# Side-chain replacements in a minibinder for a DUF4286 family protein

The target is a DUF4286 family protein from Bacteroidales.

Target sequence: MLAYNITFTMDYNVVNFWEQWIVQKFFPMMLETSLHSPKIFKVYTNATEQRIFTVQFLVESFSDYDSFQKDNEAAIIKQLAKTFGNDVVCFTSFIQEISLE

Starting binder: NDVVSNRMEVEVADDKVKVRLIQVDGDGKKVTADATATLDDDGNITYSASAEGTGVPESVVDKFKAMAIAIAEQKLQQVISQ

The two are predicted to dock like this:
């Protein structure tokens, strides 16, 4: 299984606005791409007062990821920056599920 | 501005995980965050971290630092639970 992860970090007072943006703007925009089946994870930690969430999308192939990167990713990052400025920071990663014995 | 490069480096040992996050935008602005999560002899997880940036506010650097810590902790917990 291939996945595209976006980890978002923000102060506690941004969380409600971020949640609204995720549902109202981000998910509709992402569902226009080759990525699908989003899941939202809250990241629990004692090491920081920041609020951290990971959003994961399924990716069907490396080709679909390459097309997303080429055609969509820059616009999505720009909209995030336009919406939140420095209040939300994100880090993206592309991962593959592996099985260990 | 419009091109984002993200790199994560992970180093795993018996009782620690080191994570480095590197992000560079199209203007050459850069953030690097390093974090180590360590399992001590009492079974507690301790952390150390640093972060620096070029052309970015300290508030952004601090958020990357927090993210690196959280990732290192998550990965260490996965190692421990195996």
């Amino acid at each position: 299984m291939l996945a595209y992860n976006i980890t978002f970090t923000m102060d506690y007072n941004v969380v409600n606005f971020w949640e609204q943006w995720i549902v109202q703007k981000f998910f509709p925009m992402m569902l226009e791409t080759s990525l699908h089946s989003p899941k939202i994870f809250k990241v629990y930690t004692n090491a920081t007062e920041q609020r951290i969430f990971t959003v994961q999308f399924l990716v069907e192939s490396f080709s679909d990821y390459d097309s997303f990167q080429k055609d969509n990713e820059a616009a999505i990052i720009k909209q995030l920056a336009k919406t939140f400025g420095n209040d939300v920071v994100c880090f993206t990663s592309f991962i593959q599920e592996i099985s260990l014995e | 501005n419009d091109v984002v490069s993200n790199r994560m480096e992970v180093e795993v040992a018996d009782d620690k995980v080191k994570v480095r996050l590197i992000q560079v935008d199209g203007d050459g602005k850069k953030v690097t965050a390093d974090a180590t999560a360590t399992l001590d002899d009492d079974g507690n997880i301790t952390y150390s971290a640093s972060a620096e940036g070029t052309g970015v506010p300290e508030s952004v650097v601090d958020k990357f630092k927090a993210m690196a810590i959280a990732i290192a902790e998550q990965k260490l917990q996965q190692v421990i639970s195996q």

Nothing here was measured: all structures and binding outcomes are computed.

## Step 1: Leu21→Asn

Against the target, the Leu21→Asn variant is predicted to perform far worse than the reference (the best design so far, here the starting binder). Leu21, on the binder's second strand, rests against the target's Phe91. The variant has no reliable pose, but a polar amide is probably a poor partner for that aromatic ring.

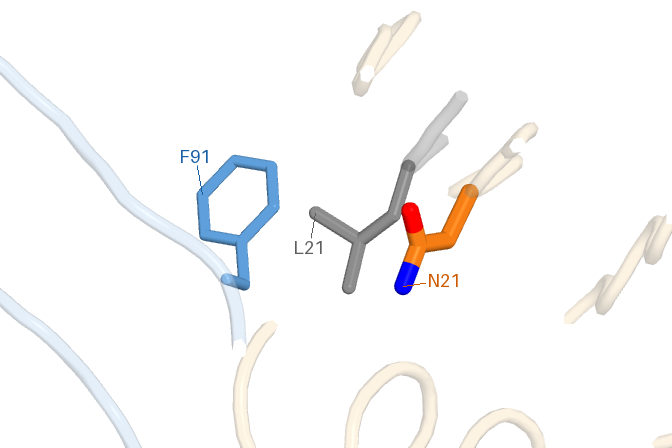
Leu21→Asn beside the target's Phe91, with the old side chain gray, the new one orange and target residues blue. Dashes in these pictures mark polar contacts in a single prediction; the discussion ignores those that don't recur across predictions.

## Step 2: Phe64→His

With Phe64→His in the binder's helix, the target is expected to find it a looser partner. Both rings contact the target's Val89, and the binder's Asn6 even gains a hydrogen bond to Thr92's backbone. Histidine may be too polar for this greasy spot.

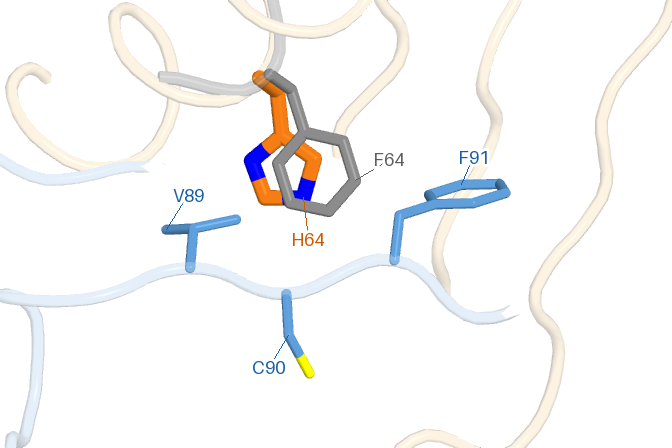
Phe64→His with the target's Val89, Cys90 and Phe91.

## Step 3: Met67→Ser and Glu73→His

Predicted binding under Met67→Ser and Glu73→His is severely impaired. In the reference helix, Met67 lies against the target's Thr7, Cys90 and Phe91, while Glu73 hydrogen-bonds to Thr45. The variant cannot be placed with confidence. Serine could leave a cavity and histidine could disrupt the hydrogen bond, but their effects cannot be separated.

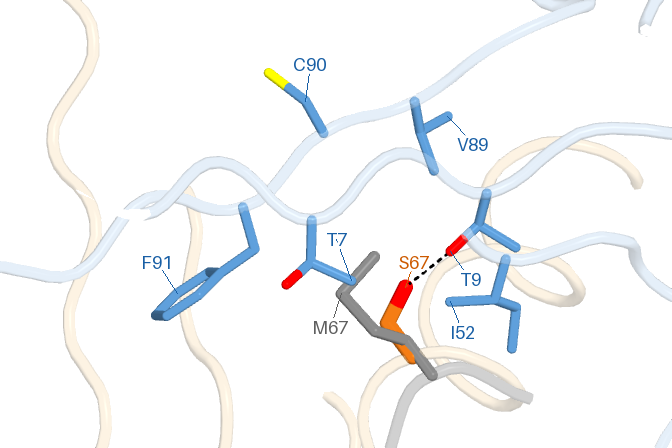
Met67→Ser among target residues including Thr7, Cys90 and Phe91.

## Step 4: Lys63→Tyr

Lys63→Tyr likely gives a much looser binder than the reference. From the helix, lysine reaches the target's Thr9, Met10, Asp87 and Val89 and hydrogen-bonds to Asn86's backbone. No dependable pose emerges with tyrosine, whose rigid, uncharged ring may be unable to follow the same path.

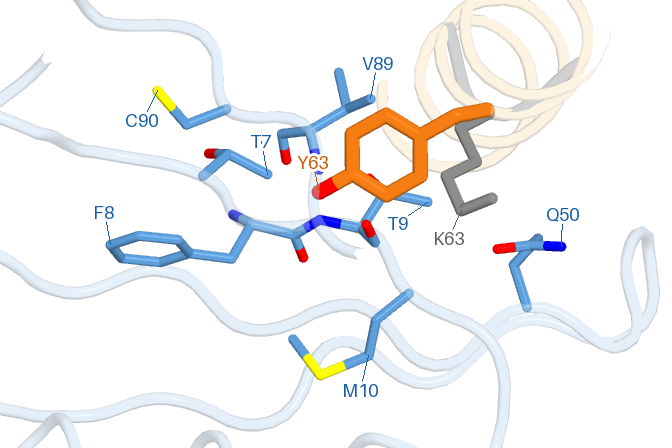
Lys63→Tyr, laid onto the earlier design's pose, near target residues including Thr9, Met10 and Val89.

## Step 5: Lys63→Thr

The Lys63→Thr variant is modelled as binding far less strongly than the reference. Its placement is also uncertain. Since both a large and a small replacement fare badly, the site probably needs lysine's combination of reach, flexibility and a positively charged tip.

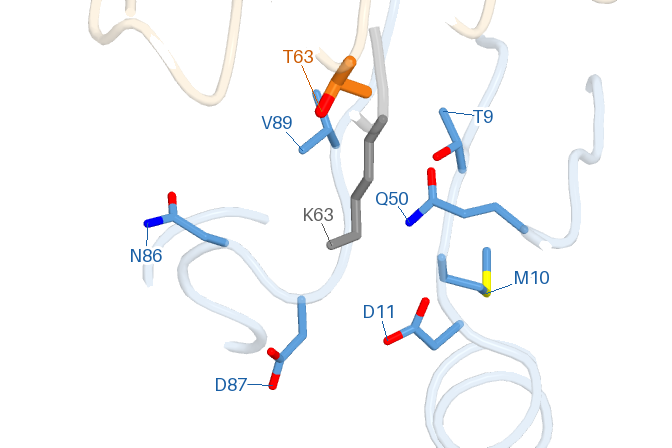
Lys63→Thr near target residues including Thr9, Asn86 and Asp87.

## Step 6: Arg7→Leu and Phe64→Leu

With Arg7→Leu and Phe64→Leu, predicted performance is on par with the reference. Position 7, on the first strand, only grazes the target's Phe91 either way. Leu64 brushes Val89 and Phe91, and the binder's Gln23 gains contact with Phe91. Set beside histidine, this hints that hydrophobicity matters more than a ring at 64, though the paired replacement clouds the comparison. Neither is kept.

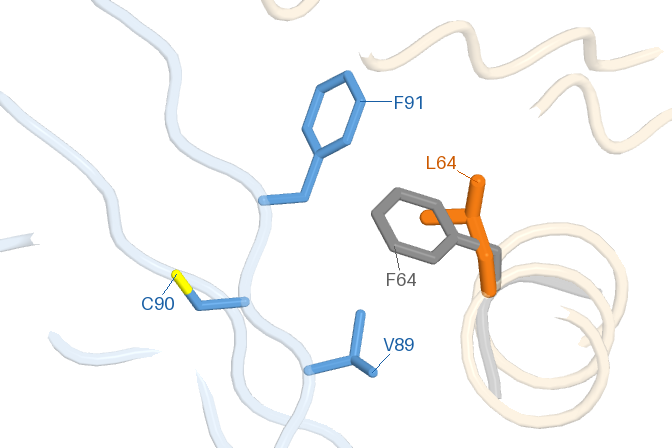
Phe64→Leu with the target's Val89, Cys90 and Phe91.

## Step 7: Ala66→Lys

If Ala66→Lys is built into the helix, the target should find an essentially unchanged partner, by prediction. Lysine meets the target's Thr48 and Gln50, as alanine does. The binder's Phe64 gains contact with Phe91 and its Glu73 with Asn46, while Lys63 loses Met10. These shifts may cancel out, and alanine stays.

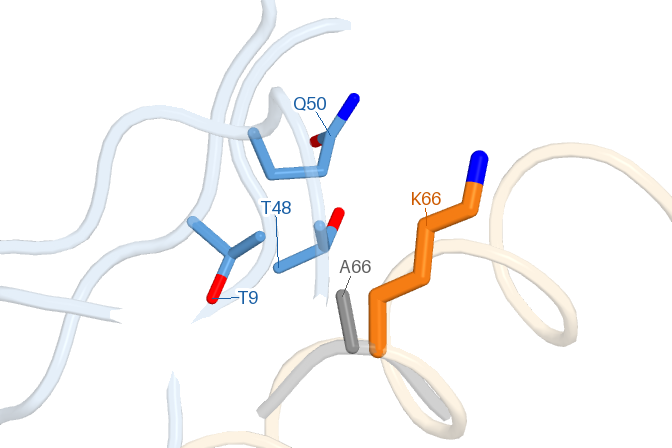
Ala66→Lys with the target's Thr9, Thr48 and Gln50.

## Step 8: Ile69→Val

Computed binding under Ile69→Val is improved. The shorter helix side chain still touches the target's Ala47, and the binder's Glu73 gains a hydrogen bond to Asn46's backbone. Removing the methyl group may let this target loop settle more comfortably. The variant becomes the reference.

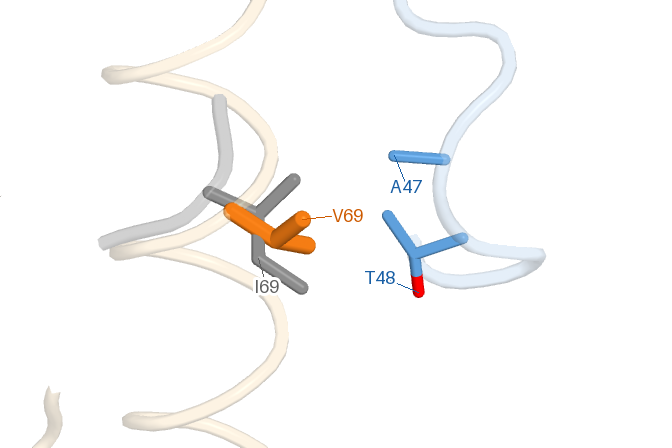
Ile69→Val with the target's Ala47 and Thr48.

## Step 9: Ala66→Arg

Ala66→Arg likely makes the binder looser than the new reference. Arginine retains the contacts with the target's Thr48 and Gln50, and the binder's Phe64 picks up Phe91, so the contacts do not explain the decline. Its broad tip may be harder to accommodate than lysine's.

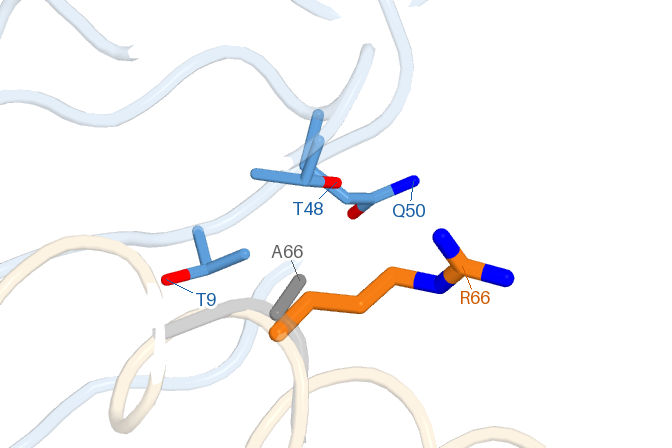
Ala66→Arg with the target's Thr9, Thr48 and Gln50.

## Step 10: Glu73→Gln

The Glu73→Gln variant is predicted to bind less strongly than the reference. Glutamine hydrogen-bonds to the target's Thr45 and Asn46, but lacks glutamate's snug contact with Asn46 and its bond to that residue's backbone. New salt bridges, from the binder's Asp2 to Lys78 and its Lys63 to Asp11, do not compensate. A charged carboxylate may be the better acceptor for this loop.

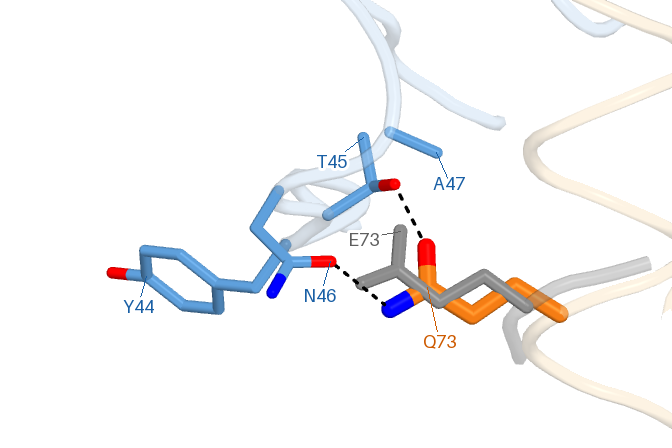
Glu73→Gln near target residues including Thr45 and Asn46.

## Step 11: Val3→Ser

Against the target, Val3→Ser is expected to outperform the reference. Val3, in the binder's opening loop, only skims the target's Ile77, and serine makes no lasting contact, so a polar residue may suit this exposed position. Elsewhere, the binder's Lys63 gains a salt bridge to Asp11 and contact with Gln50, while Glu73 loses its bond to Asn46's backbone. Ser3 joins Val69 in the reference.

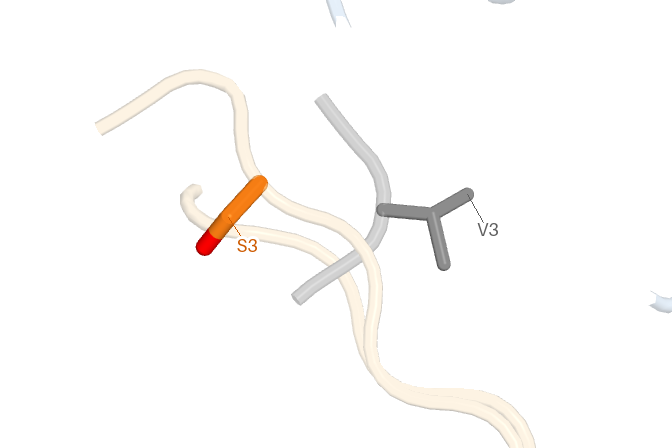
Val3→Ser, with the old binder laid onto the new pose and no target residue close enough to draw.

## Step 12: Val60→Ala and Val69→Leu

With Val60→Ala and Val69→Leu in the helix, the target is predicted to find a tighter partner. Ala60 keeps the target's Asn86 but gives up Val89, and Leu69 only grazes Ala47. The binder's Glu73 regains its backbone bond and contact with Asn46, while Lys63 loses Asp11 and Gln50. The helix may sit better, though neither replacement can be credited alone. Both are carried forward.

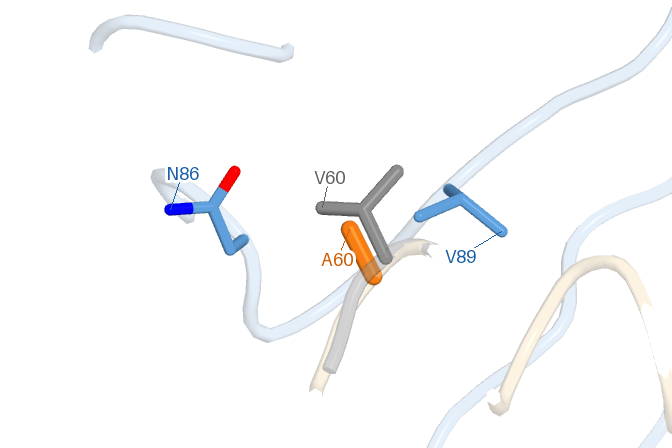
Val60→Ala with the target's Asn86 and Val89.

## Step 13: Leu21→Trp

Modelled binding under Leu21→Trp is greatly impaired. Leucine's contact with the target's Phe91 gives way to an uncertain pose. Tryptophan is hydrophobic but much bulkier, so together with asparagine it suggests that this strand position needs both the right size and a nonpolar surface.

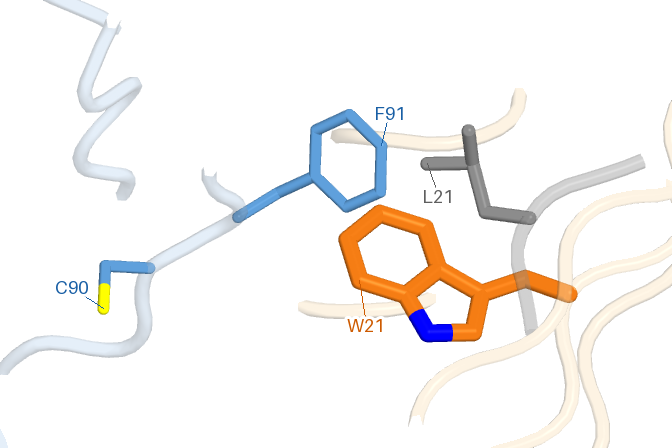
Leu21→Trp with the target's Cys90 and Phe91.

## Step 14: Ala66→Leu

Ala66→Leu likely yields a far looser binder than the reference. Leucine still meets the target's Thr48 and Gln50, and the binder's Lys63 recovers its salt bridge to Asp11, leaving the drop unexplained by contacts. A branched, greasy side chain may fit these polar neighbors less well than tiny alanine or flexible lysine.

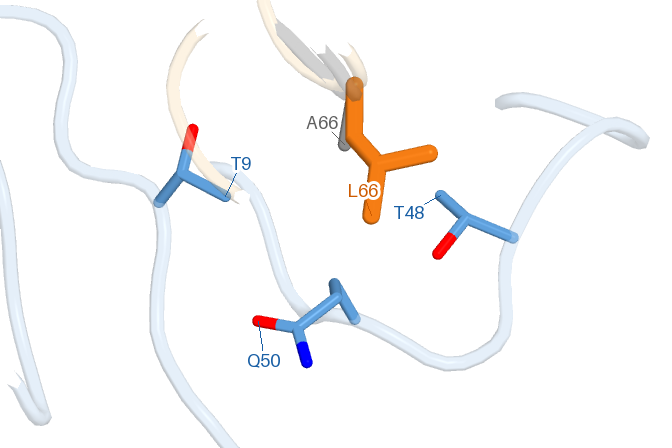
Ala66→Leu with the target's Thr9, Thr48 and Gln50.

## Step 15: Ala60→Glu

The Ala60→Glu variant is computed to bind much less strongly than the reference. Glutamate touches the target's Asn86 and restores contact with Val89. That contact probably comes at a price, putting a negative charge beside a hydrophobic residue and near the target's Asp87.

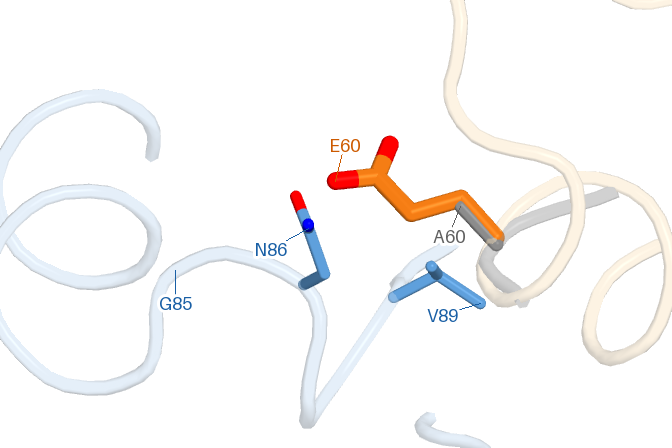
Ala60→Glu with the target's Gly85, Asn86 and Val89.

## Step 16: Asp2→Leu and Tyr47→Gln

With Asp2→Leu and Tyr47→Gln, predicted performance falls far below the reference. Loop position 2 only brushes the target's Ala74, before and after. On the fourth strand, Tyr47 leans on the target's Asn46 and Ala47, whereas glutamine just skims Ala47, and the binder's Glu73 loses its close fit with Asn46. Losing the ring is a plausible cause, but it is not tested alone.

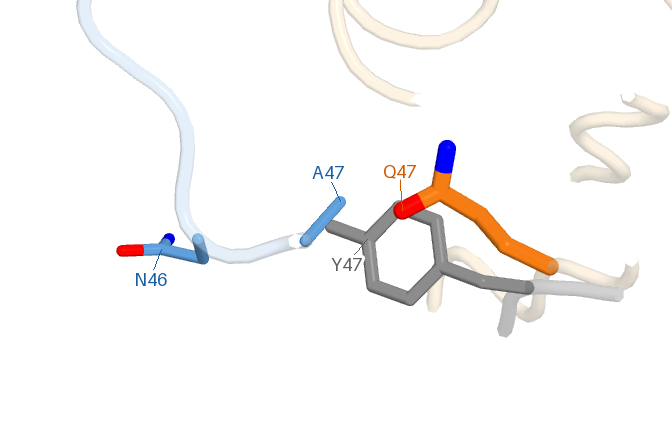
Tyr47→Gln with the target's Asn46 and Ala47.

## The final design

The best design comes from step 12 and differs from the start by Val3→Ser, Val60→Ala and Ile69→Leu. It is predicted to bind far better than the start, with a confidently modelled interface.

Final binder: NDSVSNRMEVEVADDKVKVRLIQVDGDGKKVTADATATLDDDGNITYSASAEGTGVPESAVDKFKAMALAIAEQKLQQVISQ

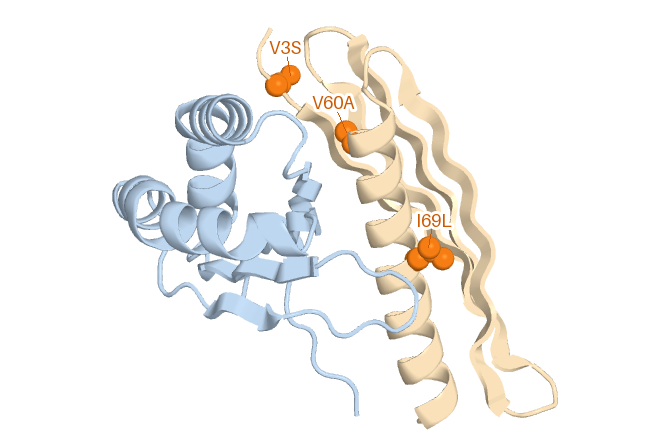
The whole final complex, with the target pale blue, the binder pale orange and side chains that differ from the start as orange spheres.

## What this target wants

The predictions favor hydrophobic cover over the target's Val89, Cys90 and Phe91, supplied by the binder's Met8, Leu21, Phe64 and Met67. Alongside, the binder's Asn6 and Gln23 hydrogen-bond to Thr92 and Cys90's backbone. Position 21 does best with a medium-sized nonpolar side chain, and position 64 probably needs to stay hydrophobic.

They also favor two charged binder residues: lysine at 63, reaching Asn86's backbone, and glutamate at 73, bonding to Thr45 and Asn46. The binder's Tyr47 supports that second patch and seems worth keeping. Around these, the preferred choices are alanine at 60 and 66, valine or leucine at 69, and serine at 3.

The predictions argue against asparagine or tryptophan at 21, glutamate at 60, tyrosine or threonine at 63, histidine at 64, arginine or leucine at 66, and glutamine at 73.